# A minibinder interface along a strand of Gar1

Target, the H/ACA RNA-protein complex protein Gar1 from a Candidatus Bathyarchaeota archaeon: MSDKKLIGKGLHKSKGNNNLVISLETETRLGQPVSDKNGKVIGKIFDVFGPIEAPFASIKLFEGVDIGKPEGKPVFLSDKPAKSDKRNKRRARKRRKSR

Starting minibinder, 94 residues: QPPVYYKKIKDYPVPPFEGKPWIIESETFKDENGNEVEGEKIILVFEFVDGRLVATLNGEEAEVLSYEREKTTFRVTIRSDDLGIILELEILFQ

The two are predicted to dock like this:
């Protein structure tokens, strides 16, 4: 059972870049990683903008991430670094060695 | 020393704009050549007060050099002597 913190829902993609715009429901920090409902890290918080009472956030999607239809897509905070931050191959080899 | 120019362009849904303070928090901008650059994190807050646009950058009063409000576009240019920057913000509404 994963403990996920919803930060907002998708509205649209930006025209000038491949960012996902969400309506922001939770305080966040720039650069925080975010995930989809399955816990897959999809990007990070790029900027925050709009009315102070109801701001929006842009999510810079990582390369190769396809979120499909943006409207209504829930977005969650992630405590996990992006996959590229860790060497999964070395962890797998460690497990084989310990056997 | 001349200030560093930053440009920020955002496109938004059409929210109620009138009478509400706005916030922009960012650390990524475009330089004068249109290249993406990272800068110091800024927090821009602006609001119309008695028909005048007032602004702060990182909690300090900032000078609004100009602004232009059209049906689908809002542009504002802001100077901060404390940060040594000029920020051009363009907001495109749907």
């Amino acid at each position: 059972m994963s403990d996920k913190k919803l930060i907002g829902k998708g509205l649209h993609k930006s025209k000038g870049n491949n960012n996902l715009v969400i309506s922001l429901e939770t305080e966040t920090r720039l650069g925080q990683p975010v995930s989809d409902k399955n816990g897959k890290v999809i990007g990070k918080i790029f900027d925050v903008f709009g009315p102070i009472e109801a701001p929006f956030a842009s999510i810079k999607l990582f390369e190769g991430v396809d979120i499909g239809k943006p409207e209504g897509k829930p977005v969650f905070l992630s405590d996990k670094p992006a996959k590229s931050d860790k060497r999964n191959k070395r962890r797998a080899r460690k497990r084989r060695k310990s056997r | 020393q001349p200030p560093v120019y930053y440009k920020k362009i955002k496109d938004y849904p059409v929210p109620p704009f009138e009478g509400k303070p706005w916030i922009i928090e960012s650390e990524t901008f475009k330089d004068e050549n249109g290249n993406e650059v990272e800068g110091e994190k800024i927090i821009l807050v602006f609001e119309f007060v008695d028909g005048r646009l007032v602004a702060t950058l990182n909690g300090e009063e900032a000078e609004v050099l100009s602004y232009e409000r059209e049906k689908t576009t809002f542009r504002v240019t802001i100077r901060s002597d404390d940060l040594g920057i000029i920020l051009e913000l363009e907001i495109l509404f749907q």

The site centered on target strand residues F46 to F49 and the following loop, G50 to I52, with H12, L30 and F56 nearby. The binder's second strand and the loop before it ran alongside this segment, joined by backbone hydrogen bonds, while its first strand reached target D47 and F49. All structures were computed, and their effects on binding were estimated rather than measured. Every swap below was made in the binder.

## The second strand and the loop before it

The first variant was W22->L/I23->V. W22 had rested against target G50 and P51, while I23 contacted target I52 and made a backbone hydrogen bond to G50. Predicted affinity was much lower. V23 preserved both interactions, but L22 only grazed G50, and the binder moved, losing its K8 and K10 salt bridges to target D47. Suspicion fell on the leucine, although the pair could not settle this.

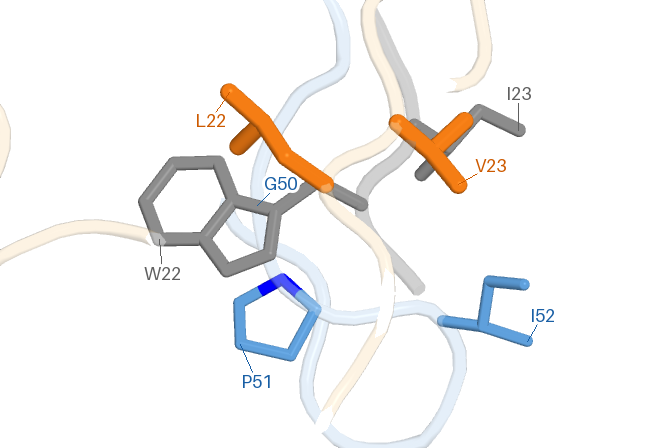
W22->L/I23->V beside target G50, P51 and I52, with old side chains gray, new ones orange and target residues blue. In every panel, a dashed line is a polar contact in that particular model; the text follows the consensus of the predictions, so the two can differ.

P13->T/I23->D replaced a loop proline lying against target H12 and F56, along with the isoleucine beside target I52. This variant was expected to be a far weaker binder than the running best, still the starting design. It could not be placed reliably on the target, leaving no contacts by which to separate the swaps.

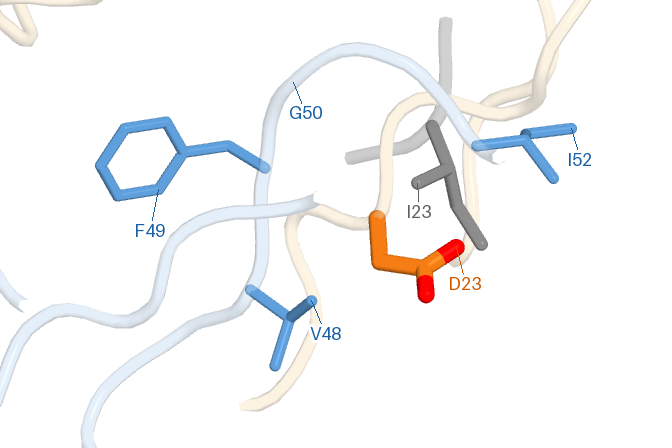
I23->D, overlaid on the earlier pose, with target V48, F49, G50 and I52.

W22->L alone removed the indole covering target G50 and P51. The swap was computed to be strongly unfavorable, and no dependable binding mode emerged. Glycine and proline offer a shallow surface that a broad, flat ring probably covers better than leucine can. This swap could by itself account for the first variant's decline.

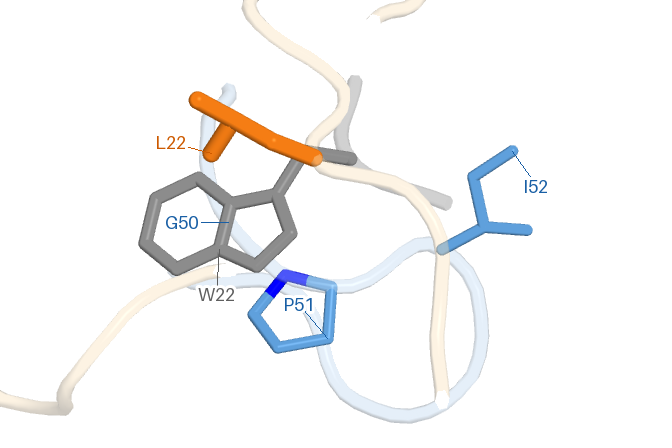
W22->L, overlaid on the earlier pose, with target G50, P51 and I52.

P13->A/P21->S exchanged two prolines, the first next to target H12 and F56 and the second touching target I52 and hydrogen-bonded to it through the backbone. Predicted affinity fell. S21 retained both interactions, whereas A13 traded its nonpolar contacts for a backbone hydrogen bond to H12. Lost packing or a floppier loop may have been responsible.

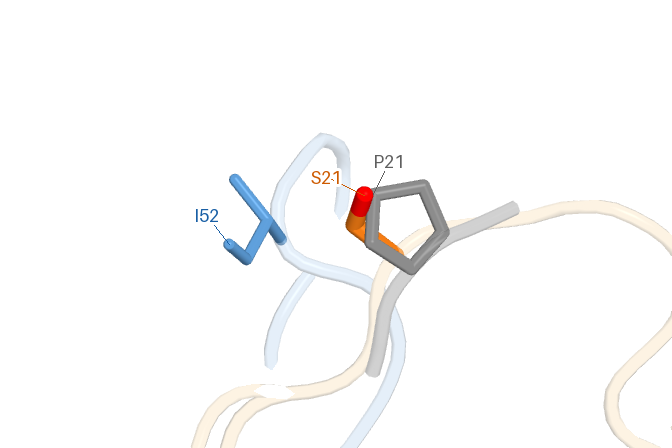
P21->S next to target I52.

I23->D, now by itself, put a carboxylate where isoleucine had met target I52 and paired with G50. A much weaker binder was predicted, again without a trustworthy placement. Aspartate is a poor strand former and may have undermined the backbone pairing. It was sufficient to explain the earlier P13->T/I23->D result.

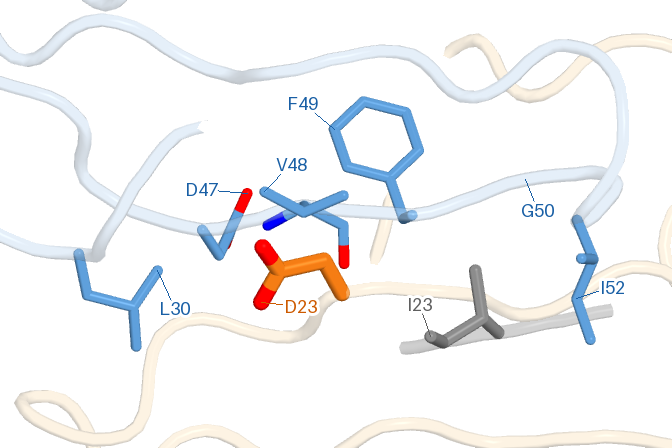
I23->D, overlaid on the earlier pose, with target L30, D47, V48, F49, G50 and I52.

## Around target D47 and along the paired strand

K8->Q removed the charge from a first-strand lysine that formed a salt bridge with target D47. Predicted affinity was essentially unchanged, and the swap was not kept. Q8 only brushed D47, suggesting that this salt bridge contributed little.

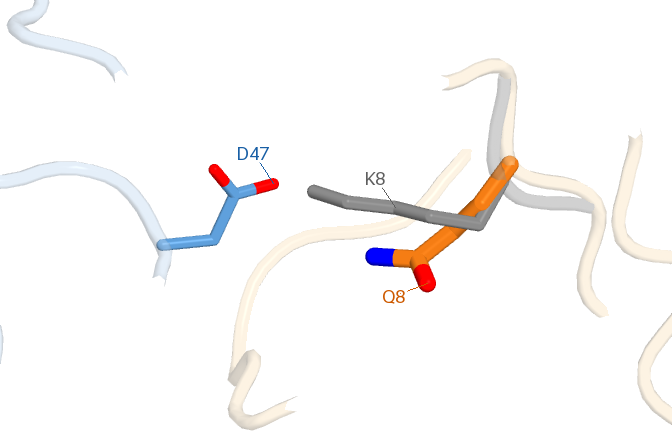
K8->Q near target D47, with the old binder overlaid on the new pose.

E25->I/S26->N altered the second strand, where E25 lay against target L30 and paired with the V48 backbone, and S26 lightly touched L30 and target D47. The pair was computed to be highly unfavorable. I25 nevertheless kept its interactions and added packing against V48, while N26 remained marginal. The first strand switched to an alternative arrangement: binder K7 replaced K8 and K10 at D47, I9 met target F49, and D11 hydrogen-bonded to target H12. These contacts did not explain the loss.

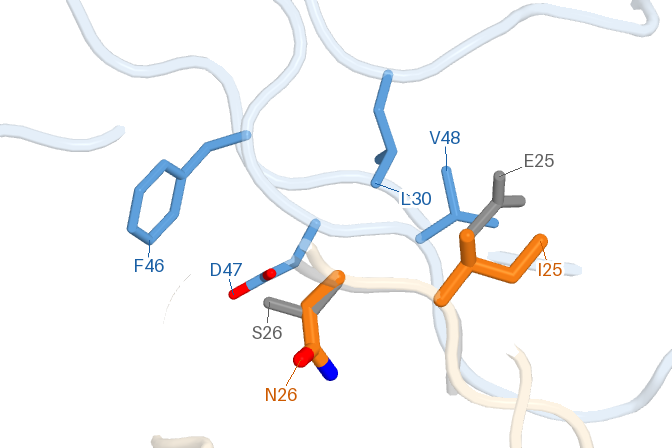
E25->I/S26->N with target L30, F46, D47 and V48.

I23->K placed a long, positive side chain at the position that touched target I52 and paired with G50. The variant was expected to bind about as well as the running best and was not adopted. K23 kept the backbone bond but lost the I52 contact, and binder S26 gained a hydrogen bond to target D47. Position 23 therefore appeared to need strand compatibility, or the absence of negative charge, more than hydrophobicity.

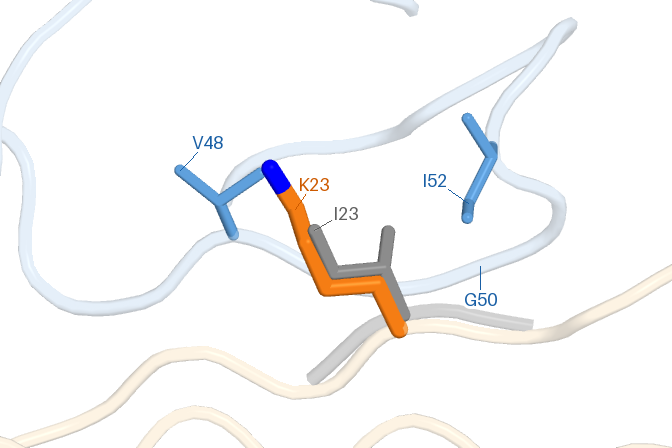
I23->K with target V48, G50 and I52.

## The ends of the paired segment

K20->I replaced a loop lysine that formed a salt bridge with target E53. Predicted affinity dropped sharply. I20 settled against target P51, and the binder shifted, with K7 taking over at target D47. A branched hydrophobic residue may have suited this loop poorly.

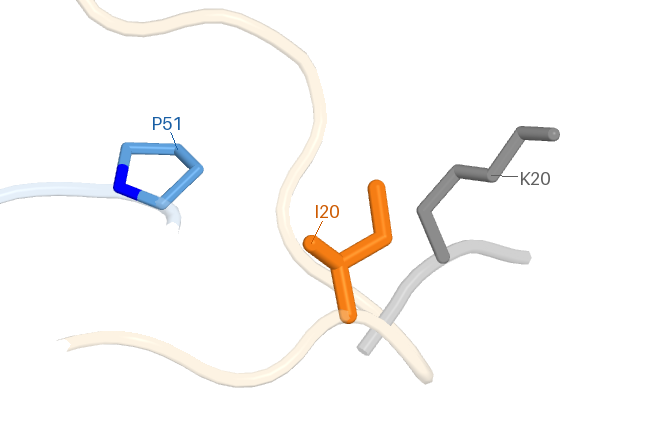
K20->I beside target P51, with the old binder overlaid on the new pose.

P21->Y introduced a large aromatic ring where proline had touched target I52 and bonded to its backbone. The result was expected to be a far weaker binder, and its position on the target was uncertain. Since serine had preserved the local contacts, tyrosine may have been too bulky, besides lacking proline's rigidity.

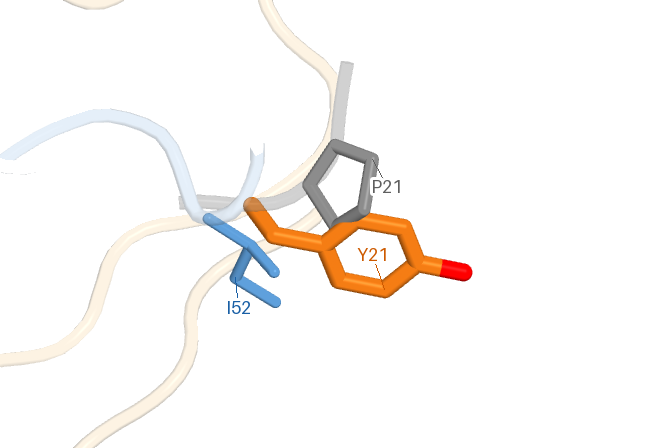
P21->Y next to target I52.

E36->G removed a loop side chain that only skimmed target F46. Predicted affinity was higher, and this variant became the running best. G36 made no persistent target contact, and the first strand adopted the alternative arrangement, with K7 at target D47 and I9 on target F49. Glycine may have eased the loop's conformation, but the contacts gave no clear reason, as the same arrangement had accompanied losses.

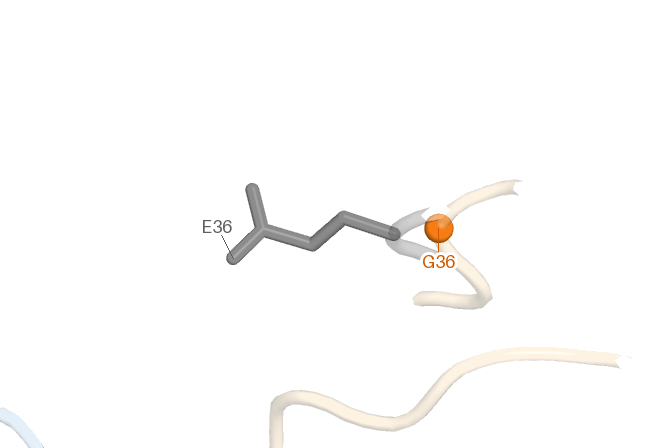
E36->G, with the old binder overlaid on the new pose and no target residue close enough to draw.

S26->Y enlarged a serine that, in the new running best, hydrogen-bonded to target D47. The swap was computed to be very unfavorable. Y26 lost that bond and made only glancing contact with D47 and target L30. A small hydroxyl side chain probably fitted better beside the carboxylate.

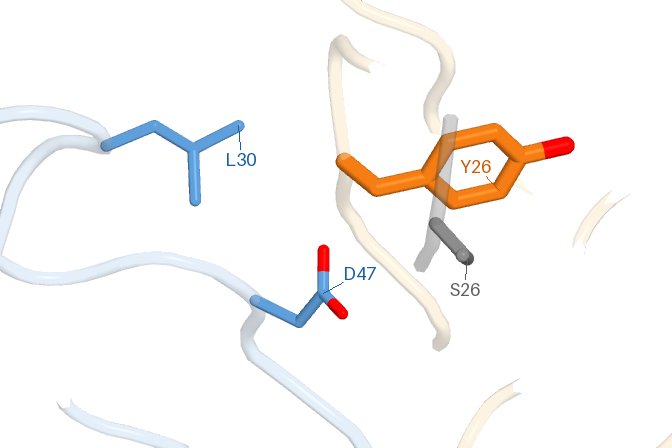
S26->Y with target L30 and D47.

## The first strand and the flanking positions

K10->D/K20->E reversed two charges. At this stage K10 only grazed the target stretch from S14 to N17, and K20 had no lasting target contact. The variant was expected to be a stronger binder and became the running best, retaining G36. The binder repositioned: E20 lay against target P51, K8 regained target D47, Y12 hydrogen-bonded to D47, and the P13 backbone bonded to target H12. D10 sat near the like-charged D47, yet added negative charge may have complemented this lysine- and arginine-rich target overall. Neither swap could be credited separately.

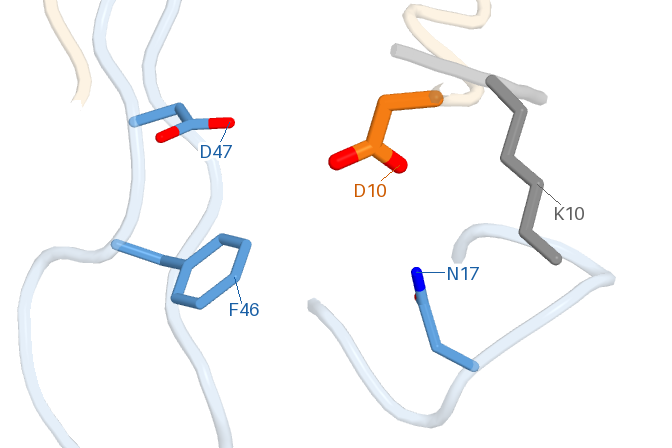
K10->D with target N17, F46 and D47, with the old binder overlaid on the new pose.

Y12->G/E25->D removed a tyrosine that contacted target D47 and F49, and shortened the glutamate lying on target L30 and paired with V48. Predicted affinity was far lower. D25 kept those interactions, but G12 scarcely reached F49, and K7 again displaced K8 at D47. Loss of the aromatic ring was a plausible cause, although both new residues are poor strand formers.

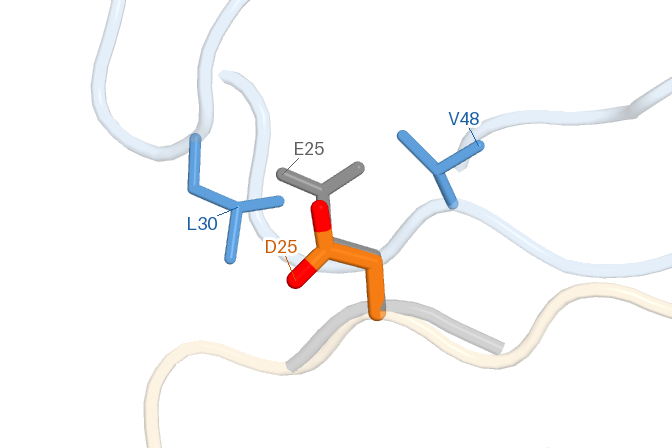
E25->D with target L30 and V48.

Y6->K changed a first-strand residue with no sustained target contact. A weaker binder was predicted. K6 also stayed clear of the target, but the binder moved into the alternative arrangement and lost the hydrogen bond from Y12 to target D47. The effect was presumably indirect, through strand stability or added positive charge.

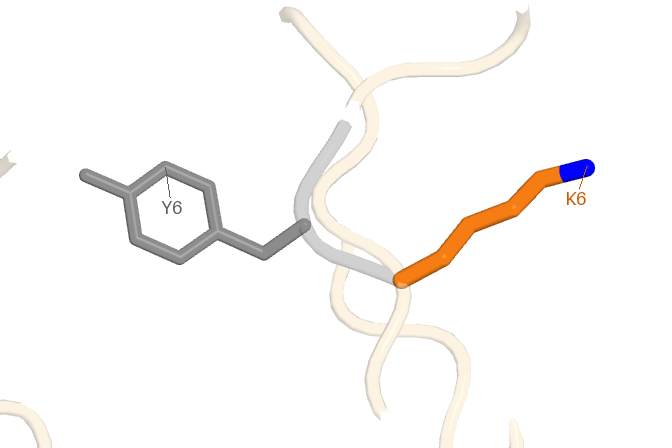
Y6->K, with the old binder overlaid on the new pose and no target residue close enough to draw.

P13->L replaced the proline that now nestled against target H12 and V21 and bonded to H12 through its backbone. This was computed to be unfavorable. L13 contacted target L11 and H12, but the V21 contact and backbone bond disappeared as the binder shifted. Proline's compact ring probably helped set the loop's shape.

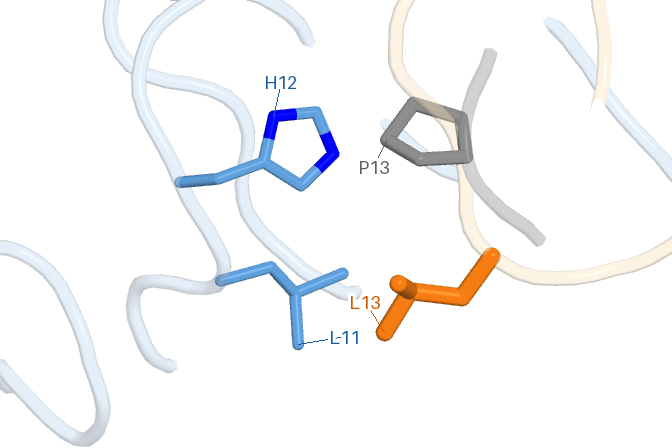
P13->L with target L11 and H12.

E27->L put a hydrophobic side chain at a loop position resting on target L30. Predicted affinity was markedly lower. L27 still contacted L30, but the binder shifted and K7 replaced K8 and Y12 at target D47. The local contacts did not account for the decline, although losing negative charge may have contributed.

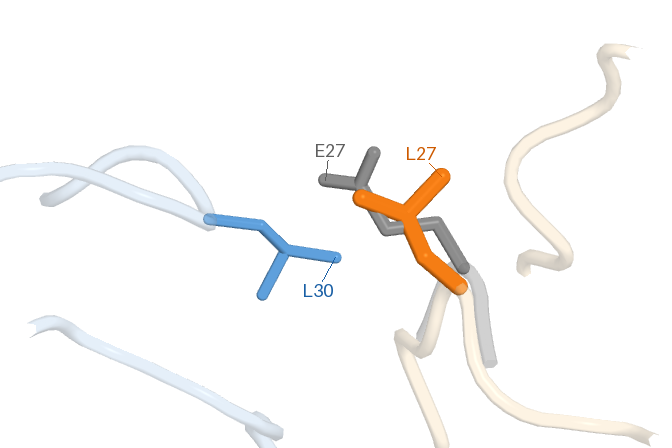
E27->L next to target L30.

## The resulting interface

The best design overall carried K10->D/K20->E/E36->G. Its interface was modelled with confidence, and its predicted affinity was much higher than that of the starting design.

Final sequence: QPPVYYKKIDDYPVPPFEGEPWIIESETFKDENGNGVEGEKIILVFEFVDGRLVATLNGEEAEVLSYEREKTTFRVTIRSDDLGIILELEILFQ

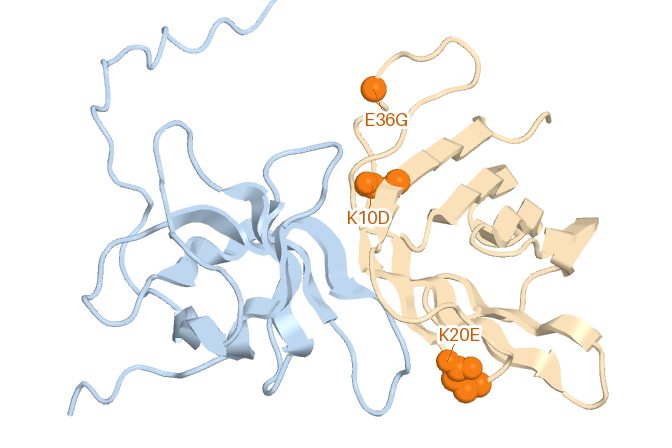
The whole final complex, with the target pale blue, the binder pale orange and side chains differing from the start as orange spheres.

The predictions favored a binder that paired its backbone at positions 21, 23 and 25 with target I52, G50 and V48. Around this pairing they favored tryptophan at 22 over target G50 and P51, prolines at 13 and 21, and a small hydroxyl at 26 beside target D47. Binder Y12, V14 and I24 covered target F49, though none was tested alone. Position 23 accepted isoleucine or lysine, and the K8 salt bridge appeared dispensable in the starting design. Away from the core, the models preferred glycine at 36, tyrosine over lysine at 6, and acidic residues at 10 and 20 as a pair.

The predictions argued against aspartate at 23, leucine at 13 or 22, and tyrosine at 21 or 26. They also disfavored replacing the charged residues at 20 and 27 with aliphatic ones, even beside nonpolar target residues.